Antibody mutations against a PemK/MazF family toxin

The target, a bacterial type II toxin-antitoxin system PemK/MazF family toxin: MYAFGSIILTRFPFTDLSSDKRRPALVISRDNDRRLDLIVAFITSVPRSGPDMVPLDVLVGTGLKVPSVVRFDKLATISPTVIAGQLGSAPIDWLNAQSETFYGVFGFSLCESGC

The starting antibody Fv: VH: QVQLPESGPRLVKPSETLSLTCSVSGESINNYNYEWTWIRQHPGKGLEWIGNIYYDGNTNYSPSLKTRLTISIDTSKNQFYLRLNSATAADTAVYYCARIAYTRLSDGYLVRDEVVWGQGTTVTVSS VL: DIVMTQSPLSLPVTPGEPASISCRSSQSLDNGYIRDDPDWYLQKPGQSPQLLIYLNSYRASGVPDRFSGSGSGTYFTLKISRVEAEDVGVYYCMQDVLNQWTFGQGTKVEIK

Here is the predicted structure of the unmutated complex.
């Protein structure tokens, strides 16, 4: 089982399910003992910036070997059966600091009205 | 100079817990660029990775040992630890602790370019 | 679940001659984020292991240039261009993908 904040290596490419290449992803779903599927955000080594993207590199415990970016605009629901394994974990303080970026991907209003 | 002496009981009875300490001298264990590692070598056999721990307490365990294994760190004592529950004769080995240092290549790739090993301690699991 | 298989397991050598040790991984996880090229370790008699080559390409500090790595994918080779008496010991390849270390079985190099 892969907890919130796990950095995993998965086969599930964003646009081509037939690819043999494995890519890193960040688990953003909470533990759910009734469901096996995970919600993940894609990680890329391509230098990118934008409001929906957050750097995640330099920490040895993440298992990422190259400067990397988490793309909160590239999400997927995946089965654990396509996961090759866990590379490491993102620190919990870093994870919680990303909540505004994550919510900002979506069109939901955090303010009901008058804002 | 960094040194990593291993210590703990040299004889462990079957079903009991194998416990070892790696004492780090010459540098602080509280360093985000280092990985702290346990590796063992059975008599007449090759090297087997047990697991690792980072300064923040995150661990990775060998799948074959995971259910019996705990690795922990105490930065205030500059030590990290191995506990292997339910020992059997198959756990008889020389146990090494090691420090893994990382650096970046010119293209940014993070590599392990230095490993400092302890001298090793023999643990025998026998009645 | 990656298995590293070394060949040969025993390698008698004559000083001055070349030597070669192969290492095969059960699969490649190589991509733009992970290079699964192995490290090589040498354990001399009575000593702790020491890092020899990392990423199958780079010599660790103090390692002579007679040691080199070649290969890619799932097949890798450590070469010693001219064996010296101090090169005896057990050589291990190791791959650290998925935050796990997997060692080969070891190749014992000894003077015949």
């Amino acid at each position: 089982m892969y907890a919130f904040g796990s950095i995993i290596l998965t086969r599930f490419p964003f646009t081509d399910l037939s690819s043999d290449k494995r890519r890193p992803a960040l688990v953003i779903s909470r533990d759910n003992d009734r469901r096996l599927d995970l919600i993940v955000a894609f990680i890329t080594s391509v230098p990118r910036s934008g409001p929906d993207m957050v750097p995640l590199d330099v920490l040895v415990g993440t298992g990422l070997k190259v400067p990397s970016v988490v793309r909160f605009d590239k999400l997927a629901t995946i089965s654990p059966t396509v996961i090759a394994g866990q590379l490491g974990s993102a620190p919990i303080d870093w994870l919680n600091a990303q909540s505004e970026t994550f919510y900002g991907v979506f069109g939901f209003s955090l303010c009901e009205s008058g804002c | 100079q960094v040194q990593l002496p291993e210590s703990g009981p040299r004889l462990v009875k079957p079903s009991e817990t194998l416990s070892l300490t790696c004492s780090v001298s010459g540098e602080s264990i509280n360093n985000y660029n280092y990985e702290w590692t346990w590796i063992r070598q059975h008599p007449g056999k090759g090297l087997e990775w047990i697991g690792n721990i980072y300064y923040d307490g995150n661990t990775n365990y060998s799948p074959s040992l995971k259910t019996r294994l705990t690795i922990s760190i105490d930065t205030s004592k500059n030590q990290f630890y191995l506990r292997l529950n339910s020992a059997t004769a198959a756990d008889t080995a020389v146990y090494y602790c090691a420090r893994i240092a990382y650096t970046r290549l010119s293209d940014g790739y993070l590599v392990r370019d230095e490993v400092v090993w302890g001298q090793g301690t023999t643990v025998t699991v026998s009645s | 679940d990656i298995v590293m298989t070394q060949s040969p397991l025993s390698l008698p050598v004559t000083p001055g001659e070349p030597a070669s040790i192969s290492c095969r991984s059960s699969q490649s996880l190589d991509n733009g984020y992970i290079r699964d090229d192995p490290d090589w370790y040498l354990q001399k008699p009575g000593q702790s292991p020491q890092l020899l080559i990392y990423l199958n390409s780079y010599r660790a500090s103090g390692v002579p240039d007679r040691f080199s790595g070649s290969g890619s994918g799932t097949y890798f080779t450590l070469k010693i261009s001219r064996v010296e008496a101090e090169d005896v010991g057990v050589y291990y390849c190791m791959q650290d993908v998925l935050n796990q270390w997997t060692f080969g079985q070891g190749t014992k190099v000894e003077i015949k």

The site combines a target loop carrying Leu59, Val60 and Lys65 with strand residues including Pro24, Thr44 and Leu87. At the start, the heavy chain covers the loop and the light chain reaches the strands. Antibody residues are marked heavy or light and numbered sequentially along each chain. All structures and outcomes here come from computation, not measurement.

Q: In round 1, light tyrosine 33 goes to lysine and light aspartate 96 to leucine. The tyrosine lies against target Pro24, Thr44 and Ser45 and hydrogen-bonds to the Ser45 backbone; the aspartate grazes target Lys65. How would binding shift?

A: It is predicted to weaken, so the start remains the working design. No reliable pose emerges, and neither mutation can be blamed alone.

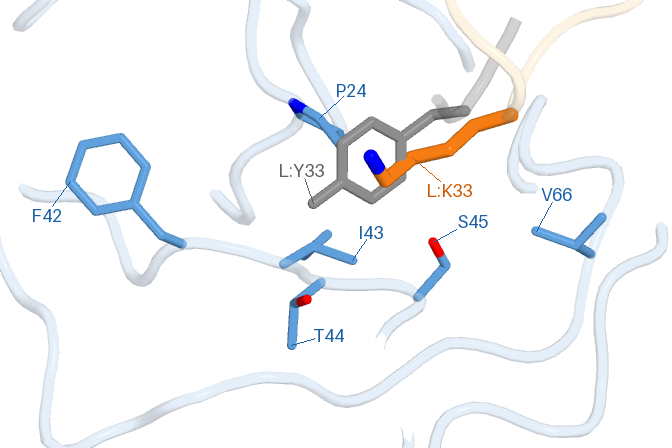
Light tyrosine 33 (old side chain, gray) to lysine (new, orange), with target Pro24, Thr44 and Ser45 (blue). Only one of the repeated predictions is pictured each time, with dashes for its possible hydrogen bonds; only those that persist from model to model count as bonds in the text.

Q: Round 2 changes heavy tyrosine 32, which rests on target Leu59, to methionine, and heavy arginine 104, which brushes target Val58, Lys65 and Pro67, to tryptophan. Is binding increased, decreased or unchanged?

A: Decreased, by prediction, and both are dropped. The variant cannot be placed with confidence, leaving the cause open.

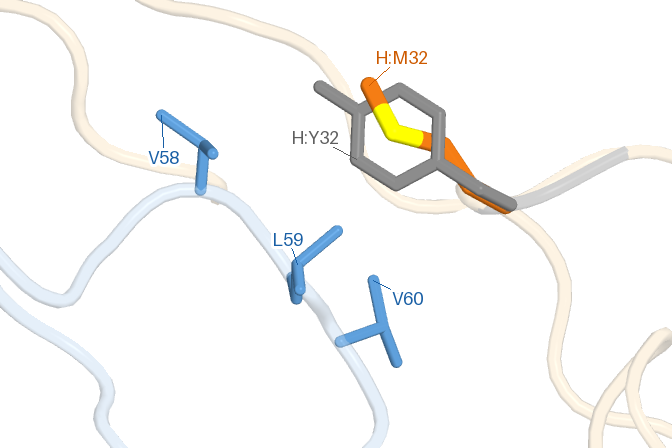
Heavy tyrosine 32 to methionine, overlaid on the earlier pose beside target Val58, Leu59 and Val60.

Q: Round 3 takes heavy tyrosine 109 to arginine and light asparagine 99 to serine. The tyrosine contacts target Lys65 and Val66; the asparagine touches target Leu87 and hydrogen-bonds to its backbone. Stronger binder, weaker binder or no change?

A: A stronger predicted binder, which becomes the working design. Light Ser99 keeps both interactions, while heavy Arg109 only skims target Lys65, Val66 and Pro67. Heavy Leu110 gains target Leu59, and light Leu29 loses target Leu9 and Arg22. The antibody may settle better on the loop, but the two mutations' shares are unknown.

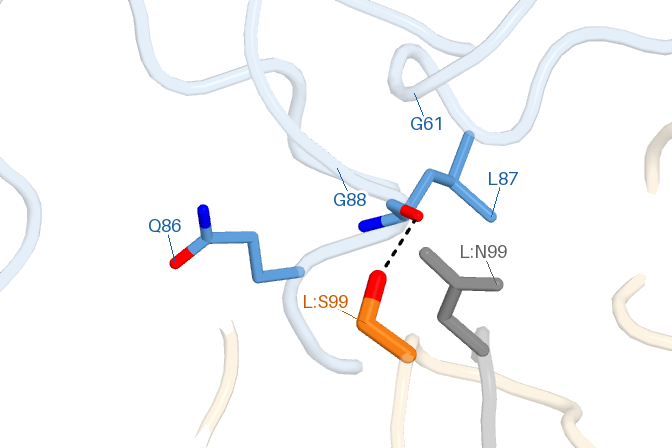
Light asparagine 99 to serine, near target Gln86, Leu87 and Gly88.

Q: Heavy arginine 104, in CDR-H3, now hydrogen-bonds to the target Asp57 backbone and leans on target Leu59. Does changing it to tyrosine in round 4 weaken the interaction?

A: Yes, the predicted interaction weakens sharply, and arginine stays. No dependable pose is found. A rigid, neutral ring may be a poor substitute for a flexible, positive side chain beside this loop.

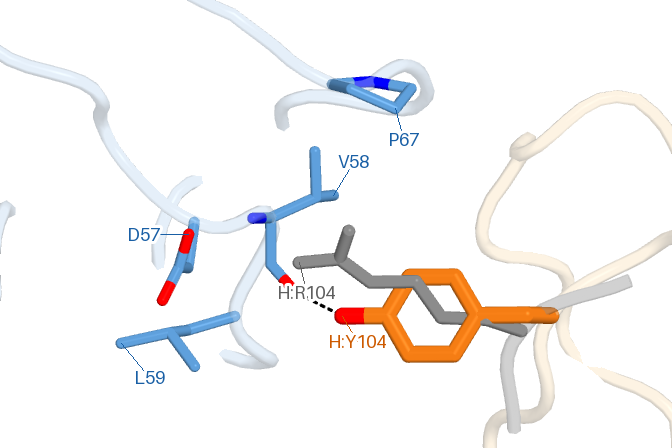
Heavy arginine 104 to tyrosine, near target Asp57, Val58 and Leu59.

Q: Round 5 pairs the same mutation, heavy arginine 104 to tyrosine, with heavy aspartate 113 to valine. The aspartate has no lasting target contact. What would happen to binding?

A: It is expected to weaken greatly, and the pair is discarded. The pose is again uncertain, and the valine offers no apparent rescue.

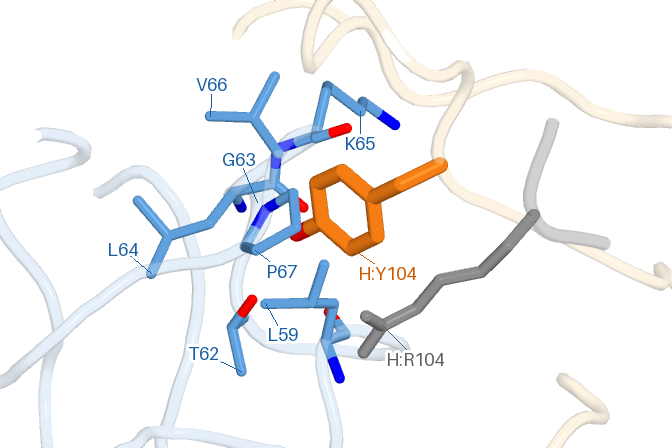
Heavy arginine 104 to tyrosine, overlaid on the earlier pose near target Leu59, Lys65 and Pro67.

Q: Round 6 changes heavy leucine 110 to asparagine. This CDR-H3 leucine nestles against target Leu59, Val60 and Lys65, sharing a backbone hydrogen bond with Lys65. Does binding rise, fall or hold?

A: Predicted binding falls, so leucine stays. The backbone bond survives but the packing disappears, suggesting that a polar amide cannot replace a nonpolar side chain on this greasy patch.

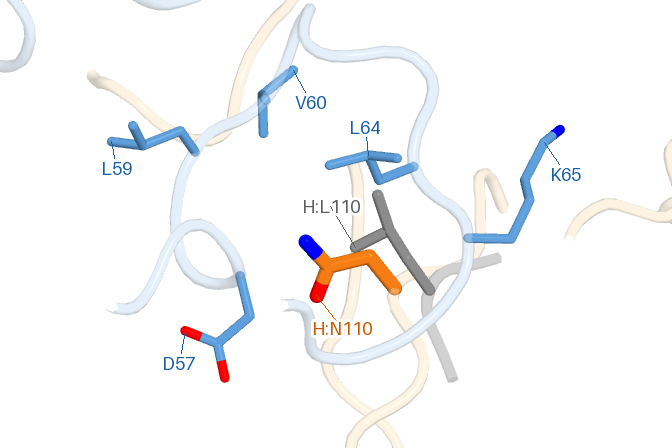
Heavy leucine 110 to asparagine, with target Leu59, Val60 and Lys65.

Q: Round 7 takes heavy tyrosine 32, in CDR-H1 and now against target Val58, to arginine. Is this a stronger binder, a weaker one or neither?

A: Stronger, as modelled, and it joins the working design. Heavy Arg32 keeps that contact and forms a salt bridge with target Asp93, to which heavy Tyr55 also gains a hydrogen bond. Complementing this acidic helix residue probably helps.

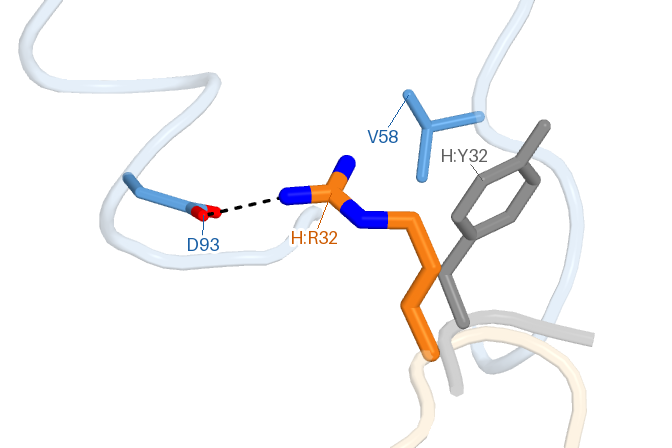
Heavy tyrosine 32 to arginine, with target Val58 and Asp93.

Q: Round 8 changes light tyrosine 33 to threonine. The tyrosine covers target Pro24, Thr44, Ser45 and Leu64 and hydrogen-bonds to the Ser45 backbone. Does the interaction weaken?

A: No, the computed interaction is essentially unaffected, and the working design keeps tyrosine. Threonine retains only the packing with target Pro24 and Ser45, and heavy Tyr55 and Asp56 lose their hydrogen bonds to the target helix. New contacts may compensate: light Asn31, Asp36 and Leu98 reach target Gly63, Lys65 and Leu9, respectively.

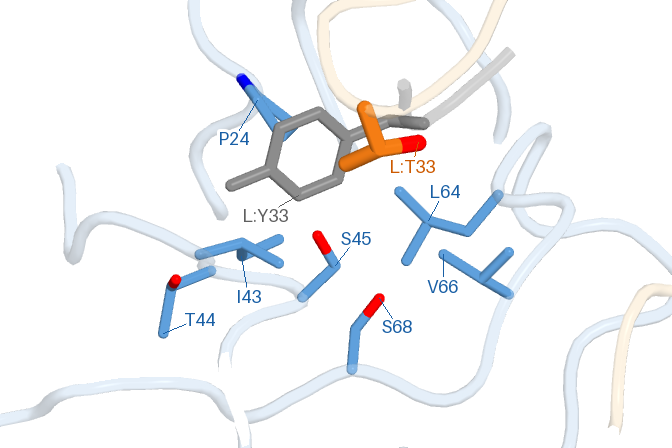
Light tyrosine 33 to threonine, with target Pro24, Thr44, Ser45 and Leu64.

Q: Heavy asparagine 58, in CDR-H2, sits against target Ser89. How would binding respond to making it arginine in round 9?

A: It is predicted to strengthen, and the mutation is carried forward. Heavy Arg58 hydrogen-bonds to the backbones of target Val60 and Ser89 and lies along Ser89, Ala90, Pro91 and Ile92. Its length and multiple hydrogen-bond donors likely let it bridge two target segments. Meanwhile, light Tyr33 loses target Thr44 and its bond to the Ser45 backbone.

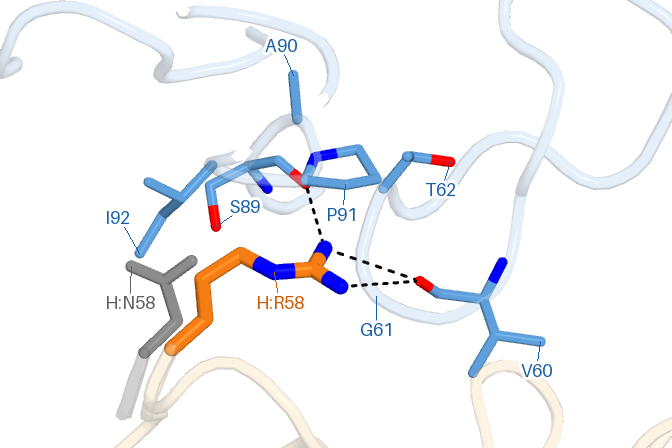
Heavy asparagine 58 to arginine, with target Val60 and Ser89 through Ile92.

Q: Round 10 tries heavy arginine 104 to tyrosine in this working design, where the arginine just rests on target Leu59. Is binding increased, decreased or unchanged?

A: Greatly decreased in the prediction, so arginine stays. The variant has no trustworthy pose. Since the hydrogen bond to target Asp57 is already absent, its loss is unlikely to be the whole explanation.

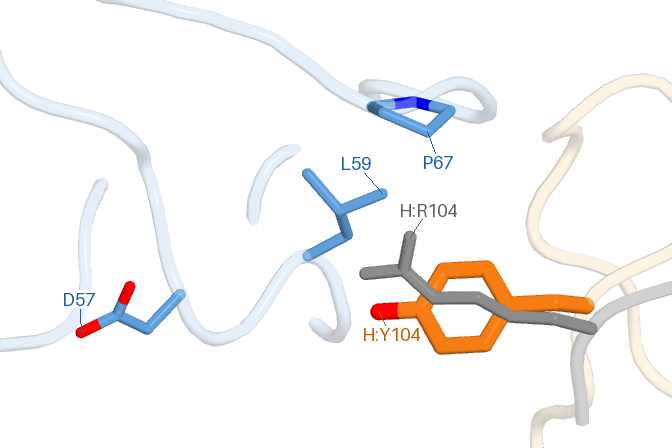
Heavy arginine 104 to tyrosine, overlaid on the earlier pose near target Asp57, Leu59 and Pro67.

Q: Round 11 combines heavy arginine 104 to tyrosine, at that same contact, with light arginine 35 to lysine, at a position with no steady target partner. Stronger, weaker or no change?

A: A much weaker predicted binder, with no settled pose, and neither mutation is kept. The tyrosine is the likely cause, given its effect alone.

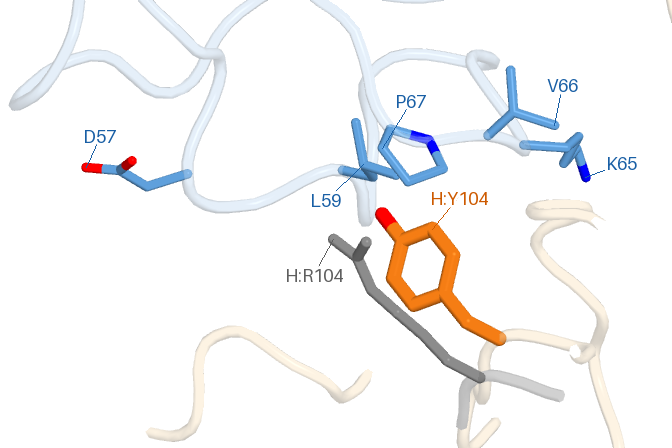
Heavy arginine 104 to tyrosine, overlaid on the earlier pose near target Asp57, Leu59 and Lys65.

Q: Round 12 makes light arginine 35 to lysine by itself. Does replacing this noncontacting CDR-L1 residue weaken the interaction?

A: No, predicted binding is about the same, and the working design stands. Lysine makes no lasting contact either and preserves the charge, which probably explains the indifference.

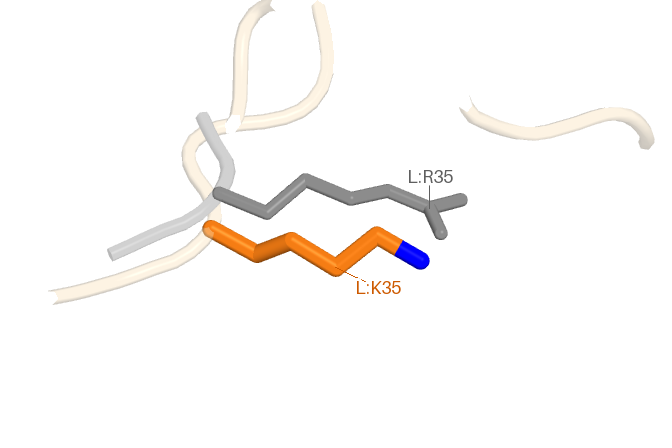
Light arginine 35 to lysine, with no target residue close enough to draw.

Q: Round 13 changes heavy arginine 58, which links the target Val60 backbone to the Ser89 to Ile92 stretch, to leucine. How would binding shift?

A: It is expected to weaken greatly, so arginine is retained. Leucine touches only target Ser89, and heavy Tyr55 and Asp56 lose their hydrogen bonds to target Asp93 and Ile92. Like the original asparagine, leucine seems too short to bridge, and its side chain cannot hydrogen-bond.

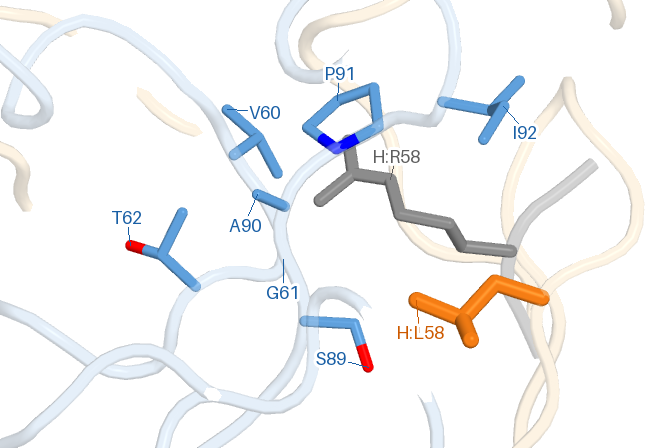
Heavy arginine 58 to leucine, with target Val60 and Ser89 through Ile92.

Q: Round 14 takes light glycine 32 to glutamate and light isoleucine 34 to valine. The glycine shares a backbone hydrogen bond with target Arg22; the isoleucine now contacts target Lys65. Does binding increase, decrease or stay level?

A: Computed binding increases, and both are kept. Light Glu32 hydrogen-bonds to target Ser45, and light Val34 fits against target Leu9 and Leu87. Light Asn31 leaves target Leu9 and bonds to the Arg22 backbone, light Tyr33 regains target Thr44, and heavy Arg32 moves its salt bridge from target Asp93 to Asp57. Heavy Arg112 no longer sits near the like-charged target Lys65. CDR-L1 may be better seated, though neither mutation can be credited separately.

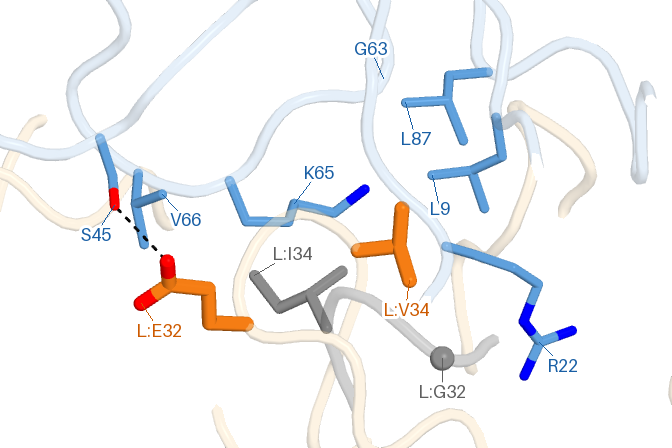
Light glycine 32 to glutamate and isoleucine 34 to valine, with target Leu9, Arg22, Ser45 and Leu87.

The best design overall carries heavy Arg32, Arg58 and Arg109 with light Glu32, Val34 and Ser99. It is predicted to bind far better than the start, through a confidently modelled interface.

Its sequence: VH: QVQLPESGPRLVKPSETLSLTCSVSGESINNRNYEWTWIRQHPGKGLEWIGNIYYDGRTNYSPSLKTRLTISIDTSKNQFYLRLNSATAADTAVYYCARIAYTRLSDGRLVRDEVVWGQGTTVTVSS VL: DIVMTQSPLSLPVTPGEPASISCRSSQSLDNEYVRDDPDWYLQKPGQSPQLLIYLNSYRASGVPDRFSGSGSGTYFTLKISRVEAEDVGVYYCMQDVLSQWTFGQGTKVEIK

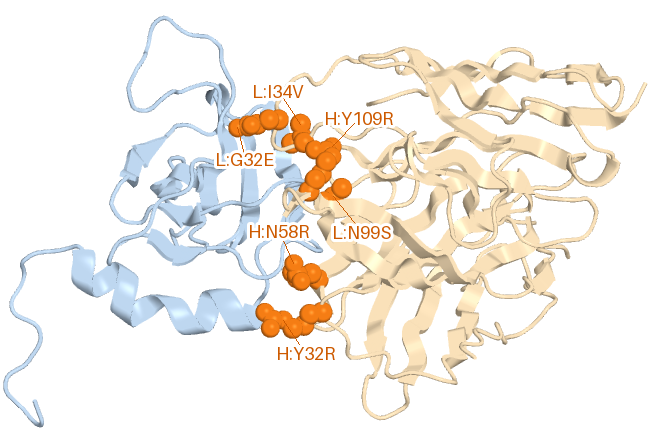
The final complex, with the target pale blue, the antibody pale orange and side chains that differ from the start as orange spheres.

Q: What does this target want from a binder?

A: On the heavy chain, the predictions favor arginine at 58 to bridge the target Val60 and Ser89 backbones, at 32 to pair with target Asp57 or Asp93, and at 104 beside target Leu59. They also favor nonpolar cover for the target loop from heavy Leu110, with heavy Tyr54 and Tyr102 alongside on target Val60.

On the light chain, they favor hydrogen-bonding Glu32 at target Ser45, a small nonpolar Val34 on target Leu9 and Leu87, and Ser99 at the target Leu87 backbone, though each is tested only in a pair. Light Tyr33 makes broad contact, yet threonine is tolerated where tried. The predictions argue against tyrosine at heavy 104, leucine at heavy 58 and a polar asparagine at heavy 110.